Side-chain replacements in a minibinder against an E2 ubiquitin-conjugating enzyme

The target was an N-terminal E2 ubiquitin-conjugating enzyme from Protostomia.

Target sequence: MEINCNPFRQWRVDVIGAAGTLYEGEKFSLQFRFTQQYPFNSPEVMFVGENIPVHPHVYSNGHICLSILSEDWTPALSVQAVCLSILSMLSSAREKKRPPDNALYVRTCNKNPSKTRWWFHGKSPSK

Starting binder sequence: EKEIYYSVKELIEYLDELSKIVKDGKIKDYLKILKKILKDKGKKIEIRIYDEDGKLILKFIFYNQ

Here is the predicted structure of the unmutated complex.
Amino acid sequence: MEINCNPFRQWRVDVIGAAGTLYEGEKFSLQFRFTQQYPFNSPEVMFVGENIPVHPHVYSNGHICLSILSEDWTPALSVQAVCLSILSMLSSAREKKRPPDNALYVRTCNKNPSKTRWWFHGKSPSK
Amino acid sequence: EKEIYYSVKELIEYLDELSKIVKDGKIKDYLKILKKILKDKGKKIEIRIYDEDGKLILKFIFYNQ
Repeated sequence: MEINCNPFRQWRVDVIGAAGTLYEGEKFSLQFRFTQQYPFNSPEVMFVGENIPVHPHVYSNGHICLSILSEDWTPALSVQAVCLSILSMLSSAREKKRPPDNALYVRTCNKNPSKTRWWFHGKSPSK
Repeated sequence: EKEIYYSVKELIEYLDELSKIVKDGKIKDYLKILKKILKDKGKKIEIRIYDEDGKLILKFIFYNQ
């Protein structure tokens, strides 16, 4: 018996970098994982595969620093809206580099990409 | 398993509506940049969505004419 046929549990999404950008013609893969609280909570979204874009808001493990994937999520956002927002973020880059805290983040992060907010600046995250 | 085609005009309208939904000003700025890029002729955006079994379930194609 097929016990878990939830078609929204995990999706893979392929996008191609827009022409005229640093990522023109490059193919990137995203993984969406939908929790039980979706659409009230954001899906967990990260880049996966061999070609993770080098971008100031993309960590080398594929985690994405983008507010709509965490604190600014709204149930009005569709999967295509998220994809277009990520593609827009890539298109805005002026240079290919990792976030300045990449090594520390990758070593210490939670594997849940929706929790990609950094709290190491000496401020309390829990109050 | 469906293919949805949009004109660049339809995509720009969608990006304008999306800009109203997002609260973060940086994302609004990102969306403006993508709009400018799409106004160039001959550009296409393609988004392919696959389920856990690798089955293509949705394909969006946005084409600049």

All structures and binding outcomes described here were predicted by computation, and none was measured in an assay.

1. Per the model, the binder replacements V22T, D24K, I37L and L56E probably impaired recognition of the target severely. T22 lost valine's contact with target I68, and K24 lost aspartate's hydrogen bond to target S67. L37 settled more closely against target A18 and T21, while position 56 stayed off the interface. The weakened loop contacts may have outweighed the gain at 37, and the starting design remained the incumbent.

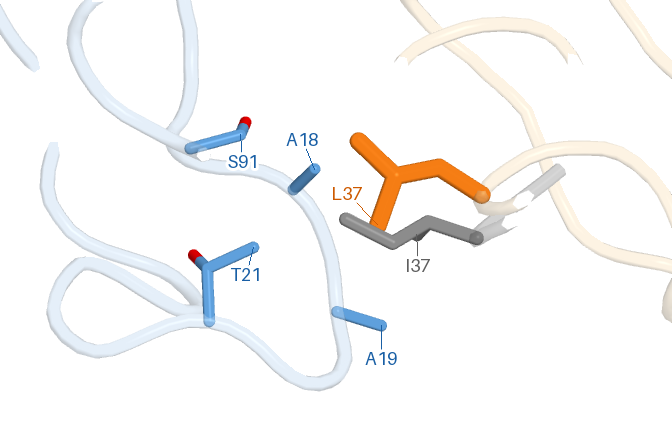
Binder I37L, with the old side chain in gray, the new one in orange, and target A18, A19, T21 and S91 in blue. Dashes in these pictures mark polar contacts in a single prediction; the description keeps to bonds found in a majority of the models.

2. The Y50W, E52K variant was predicted to bind less tightly than the incumbent. W50 kept the backbone pairing with target R12 and hydrogen-bonded to target D14. Binder E52 had formed a salt bridge with target R9 and a hydrogen bond to the backbone of target Q10, whereas K52 only grazed Q10. Reversing the charge beside an arginine was a plausible cause, and neither replacement was kept.

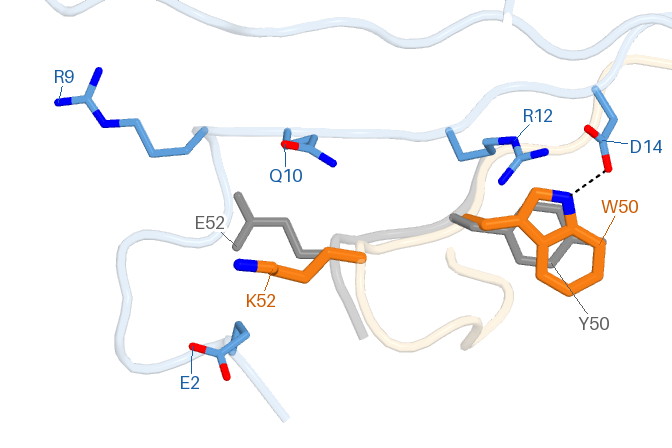
Binder Y50W and E52K with target R9, Q10, R12 and D14.

3. The computed effect of I27Q with I57V was to reduce binding. In the binder's second helix, Q27 exchanged nonpolar contacts with target L66 and I68 for hydrogen bonds to target S88 and the S85 backbone. The shorter V57 no longer reached target W11, and binder V22 also parted from I68. The new polar bonds apparently did not repay the lost hydrophobic contact, and the incumbent stood.

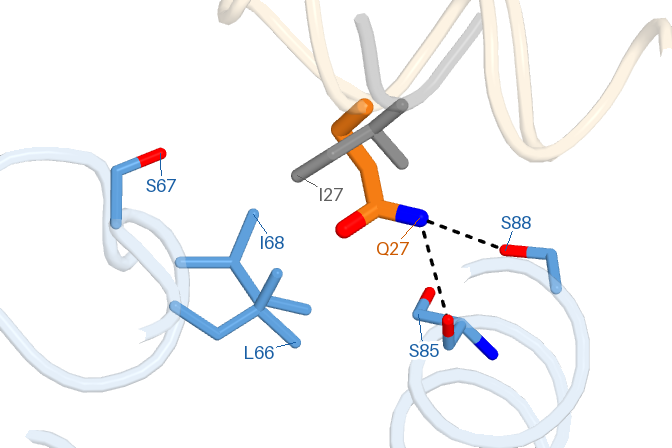
Binder I27Q with target L66, I68, S85 and S88.

4. After D24K and K59Y, the binder showed a large loss in predicted affinity relative to the incumbent. K24 lay against target D72, removing a close approach of like charges, but gave up the hydrogen bond to target S67. Position 59 made no lasting target contact before or after. As in variant 1, the S67 bond seemed to matter more than relief of the repulsion. The pair was discarded.

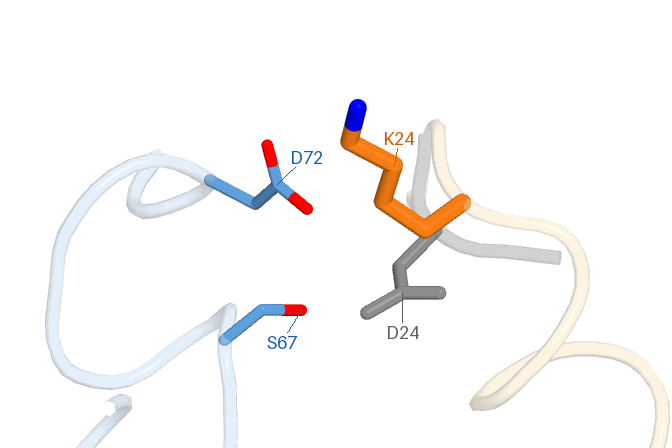
Binder D24K with target S67 and D72.

5. With I21M and I49V, modelled binding was probably indistinguishable from the incumbent's. Binder I21 had rested against target A76 and L77, which methionine merely brushed, along with T74. V49 preserved the contacts with target W11 and V13, suggesting that a smaller branched side chain could serve at this strand position. The incumbent was retained.

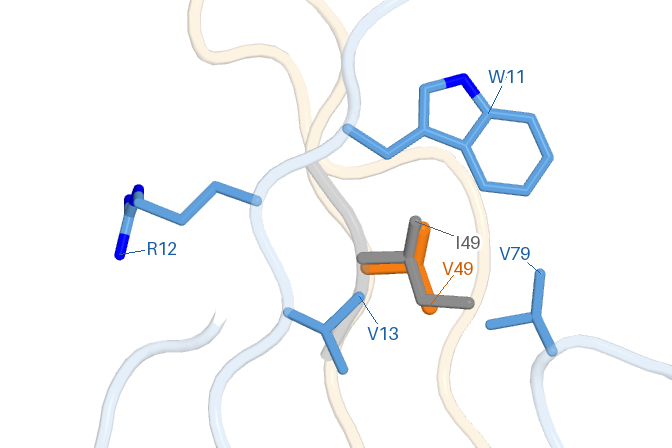
Binder I49V with target W11, R12, V13 and V79.

6. According to the model, Y14S and E52W probably impaired recognition. Binder Y14 had hydrogen-bonded to target S78 and covered A81 and L84, whereas serine only skimmed target Q80. W52 paired with target Q10 through the backbone but lacked the salt bridge to R9. Binder K43 and I47 also lost contact with target A19 and L84, respectively. Either replacement could have been responsible, and both were dropped.

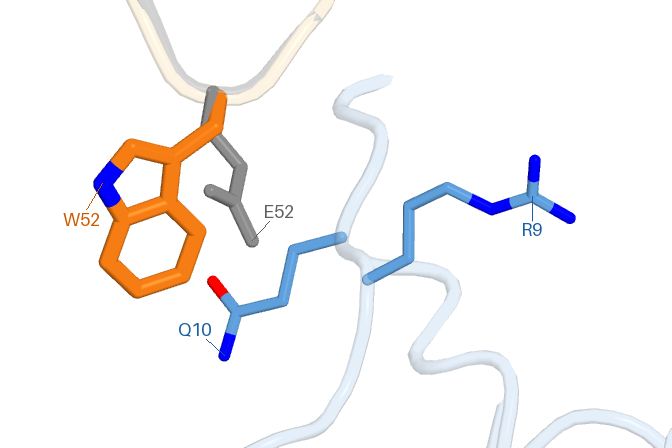
Binder E52W with target R9 and Q10.

7. The Y30H, L34F variant was predicted to bind more tightly than the incumbent. H30 kept tyrosine's contacts with target S88, M89 and S92, although it lost target L66 and the hydrogen bond to target H57. Where L34 had met only target S88, F34 spanned L87, S88 and S91. Broader coverage of this target helix by the ring was a plausible explanation, but neither replacement was tested alone. This variant became the incumbent.

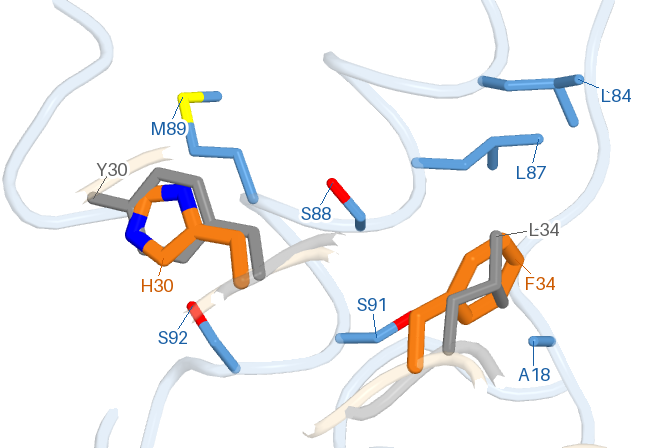
Binder Y30H and L34F with target L87, S88, M89, S91 and S92.

8. Together, D24S, F34L, D51F and E52Q sharply reduced computed binding. In the incumbent, D24 had hydrogen-bonded to target S67, F34 had covered the target helix, D51 had lightly touched target Q10 and W11, and E52 had engaged target R9 and Q10. The variant could not be placed reliably on the target, so its contacts could not explain the loss, and it was set aside.

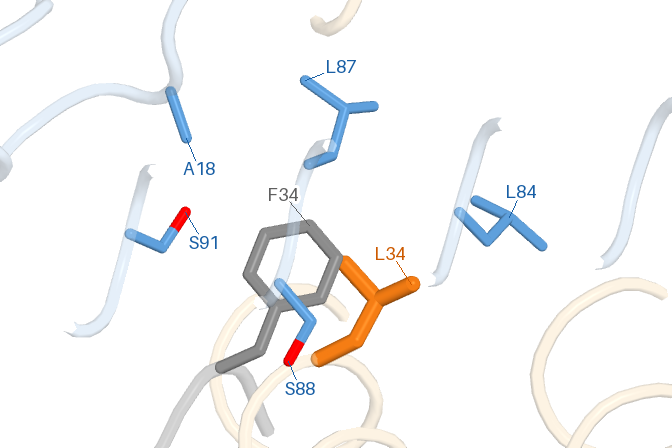
Binder F34L with target A18, L84, L87, S88 and S91.

9. After L15V, K23M, I45P and I57W, expected affinity fell far below the incumbent's. Binder L15 and I57 had contacted target L84 and W11, respectively, while K23 and I45 had made only glancing contacts. No dependable bound arrangement emerged. Proline, which lacks a backbone amide hydrogen, may have disturbed the binder's second strand, but this remained conjecture. The incumbent was unchanged.

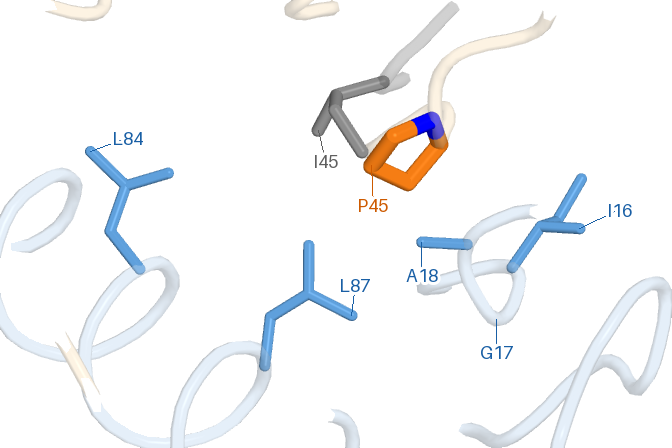
Binder I45P with target I16, G17, A18, L84 and L87.

10. With I27M and Y50D, modelled binding was probably much looser than the incumbent's. M27 kept target L66 but traded I68 for S85. D50 retained the backbone pairing with target R12 but lost tyrosine's contact with target D14, whose negative charge may have repelled it. Binder E52 also left target R9. A new hydrogen bond from binder H30 to target S92 evidently did not compensate, and neither replacement was adopted.

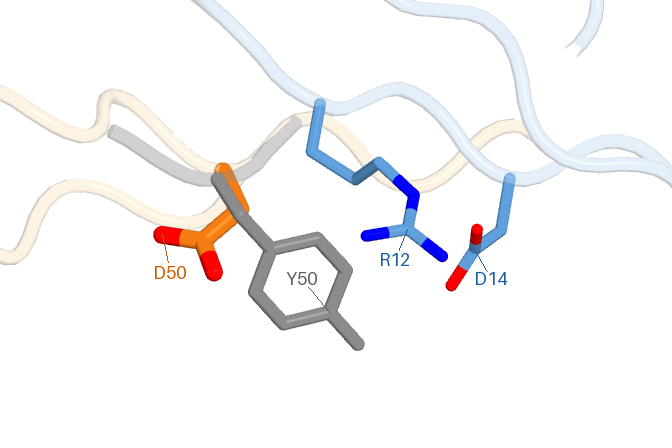
Binder Y50D with target R12 and D14.

11. Per the model, I27F, L31Y, E46Y and E52Q probably impaired recognition. F27 added target S85 to L66 and I68, Y31 hydrogen-bonded to S85, Y46 met target I16, and binder H30 bonded to target S92. However, Q52 held target Q10 without reaching R9, and binder L15 and I21 lost target L84 and L77, respectively. With gains and losses intermixed, the contacts offered no clear explanation. The incumbent stood.

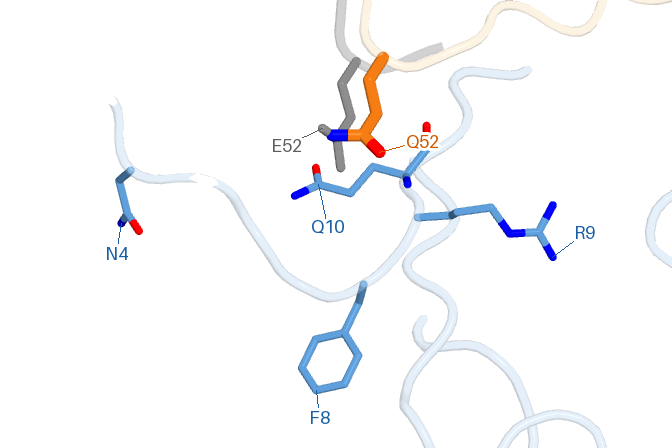
Binder E52Q with target N4, F8, R9 and Q10.

12. The L11Y, L15F variant was predicted to bind less tightly than the incumbent. Both leucines, in the binder's first helix, had lain against target L84; F15 kept that contact, but Y11 did not. Elsewhere, binder I21, H30 and F34 gained contacts, while binder I33 lost target S92. Two aromatic rings may have fitted less well around L84 than the leucines had, and they were not kept.

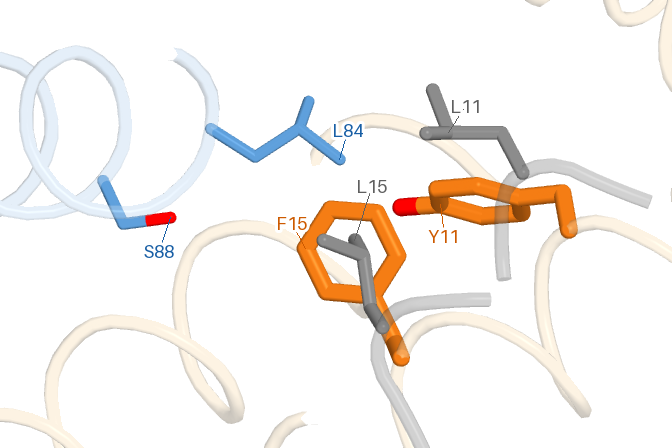
Binder L11Y and L15F with target L84 and S88.

13. The computed effect of Y14V, L31N, Y50N and D51Q was to reduce binding greatly. Binder L31 and D51 had been marginal contacts, but Y14 had engaged target S78, A81 and L84, and Y50 had lain across target R12 and D14. Removing both rings plausibly weakened two separate patches, although the variant's placement was too uncertain to confirm this. It was discarded.

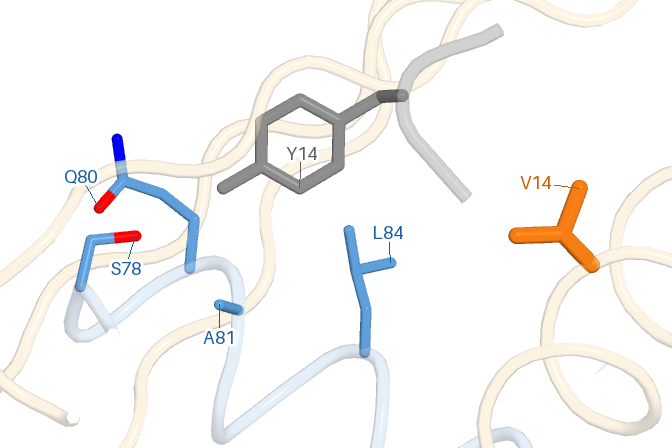
Binder Y14V, overlaid on the incumbent's pose, with target S78, Q80, A81 and L84.

14. After I21T, I27V, I47N and Y50N, the binder showed a large loss in predicted affinity. T21 only grazed target L77, and V27 kept target I68 but not L66. N47 abandoned the nonpolar patch of target V15, C83 and L84, and N50 lost target R12 and D14. The binder shifted, gaining contacts through F34, L58 and K59, while its R48 and I49 separated from target D14 and W11. The asparagines may have released the second strand, and the incumbent was retained.

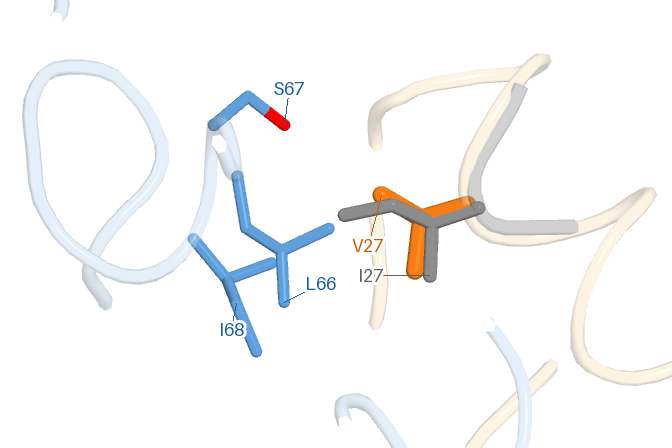
Binder I27V with target L66, S67 and I68.

15. With L31F, D40R, R48K and F60I, modelled binding was probably tighter than the incumbent's. L31 had scarcely reached target S88, whereas F31 rested against both S85 and S88. K48 preserved the backbone bond to target D14, I60 still met target Q80, and position 40 stayed off the interface. Binder F62 gained contact with target L84 as binder L15 lost it. Fuller coverage of the target helix may have helped, though no replacement was isolated. All four passed into the new incumbent.

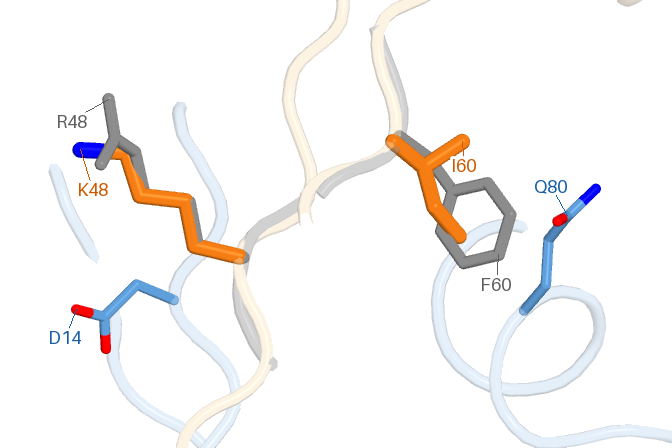
Binder R48K and F60I with target D14 and Q80.

16. According to the model, I27L and K48R probably left recognition intact. L27 maintained the contacts with target L66 and I68 and added S85, and binder H30 gained a hydrogen bond to target S92. R48 made the same backbone bond to target D14 as lysine had. Both replacements appeared to conserve the relevant chemistry, and the incumbent stayed in place.

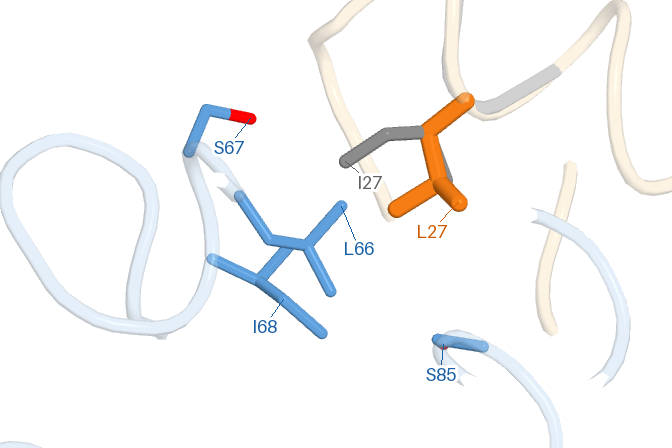
Binder I27L with target L66, S67, I68 and S85.

The best design overall was variant 15, which carried Y30H, L31F, L34F, D40R, R48K and F60I. It was predicted to bind far better than the starting design, and its interface was modelled with confidence.

Final binder sequence: EKEIYYSVKELIEYLDELSKIVKDGKIKDHFKIFKKILKRKGKKIEIKIYDEDGKLILKIIFYNQ

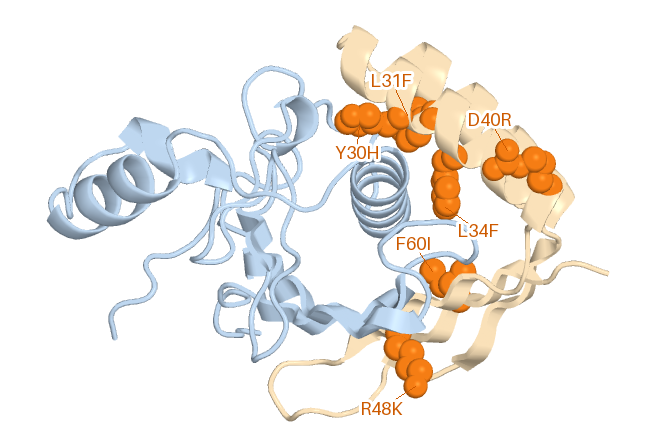
The final complex, with the target in pale blue, the binder in pale orange, and side chains that differ from the start as orange spheres.

The predictions favored broad, largely nonpolar coverage of the target helix from Q80 to S92. The binder supplied this through H30, F31 and F34, supported by L11, Y14, I60 and F62, with Y14 also hydrogen-bonding to target S78. They also favored a binder strand paired through the backbone at positions 48 and 50 with target D14 and R12, carrying tyrosine at 50. Nearby, hydrophobic binder residues at 47, 49 and 57 covered target V15, V13 and W11. At the edges, the preferred binder residues were isoleucine or leucine at 27 against target L66 and I68, aspartate at 24 for target S67, and glutamate at 52 near target R9 and Q10. Lysine or arginine at binder position 48 and valine at 49 appeared acceptable.

Because replacements always came in groups, these preferences remained inferences. On that basis, the predictions argued against lysine at binder positions 24 or 52, polar residues at 27 or 47, small side chains in place of Y14 or Y50, paired aromatics at 11 and 15, and proline within the pairing strand.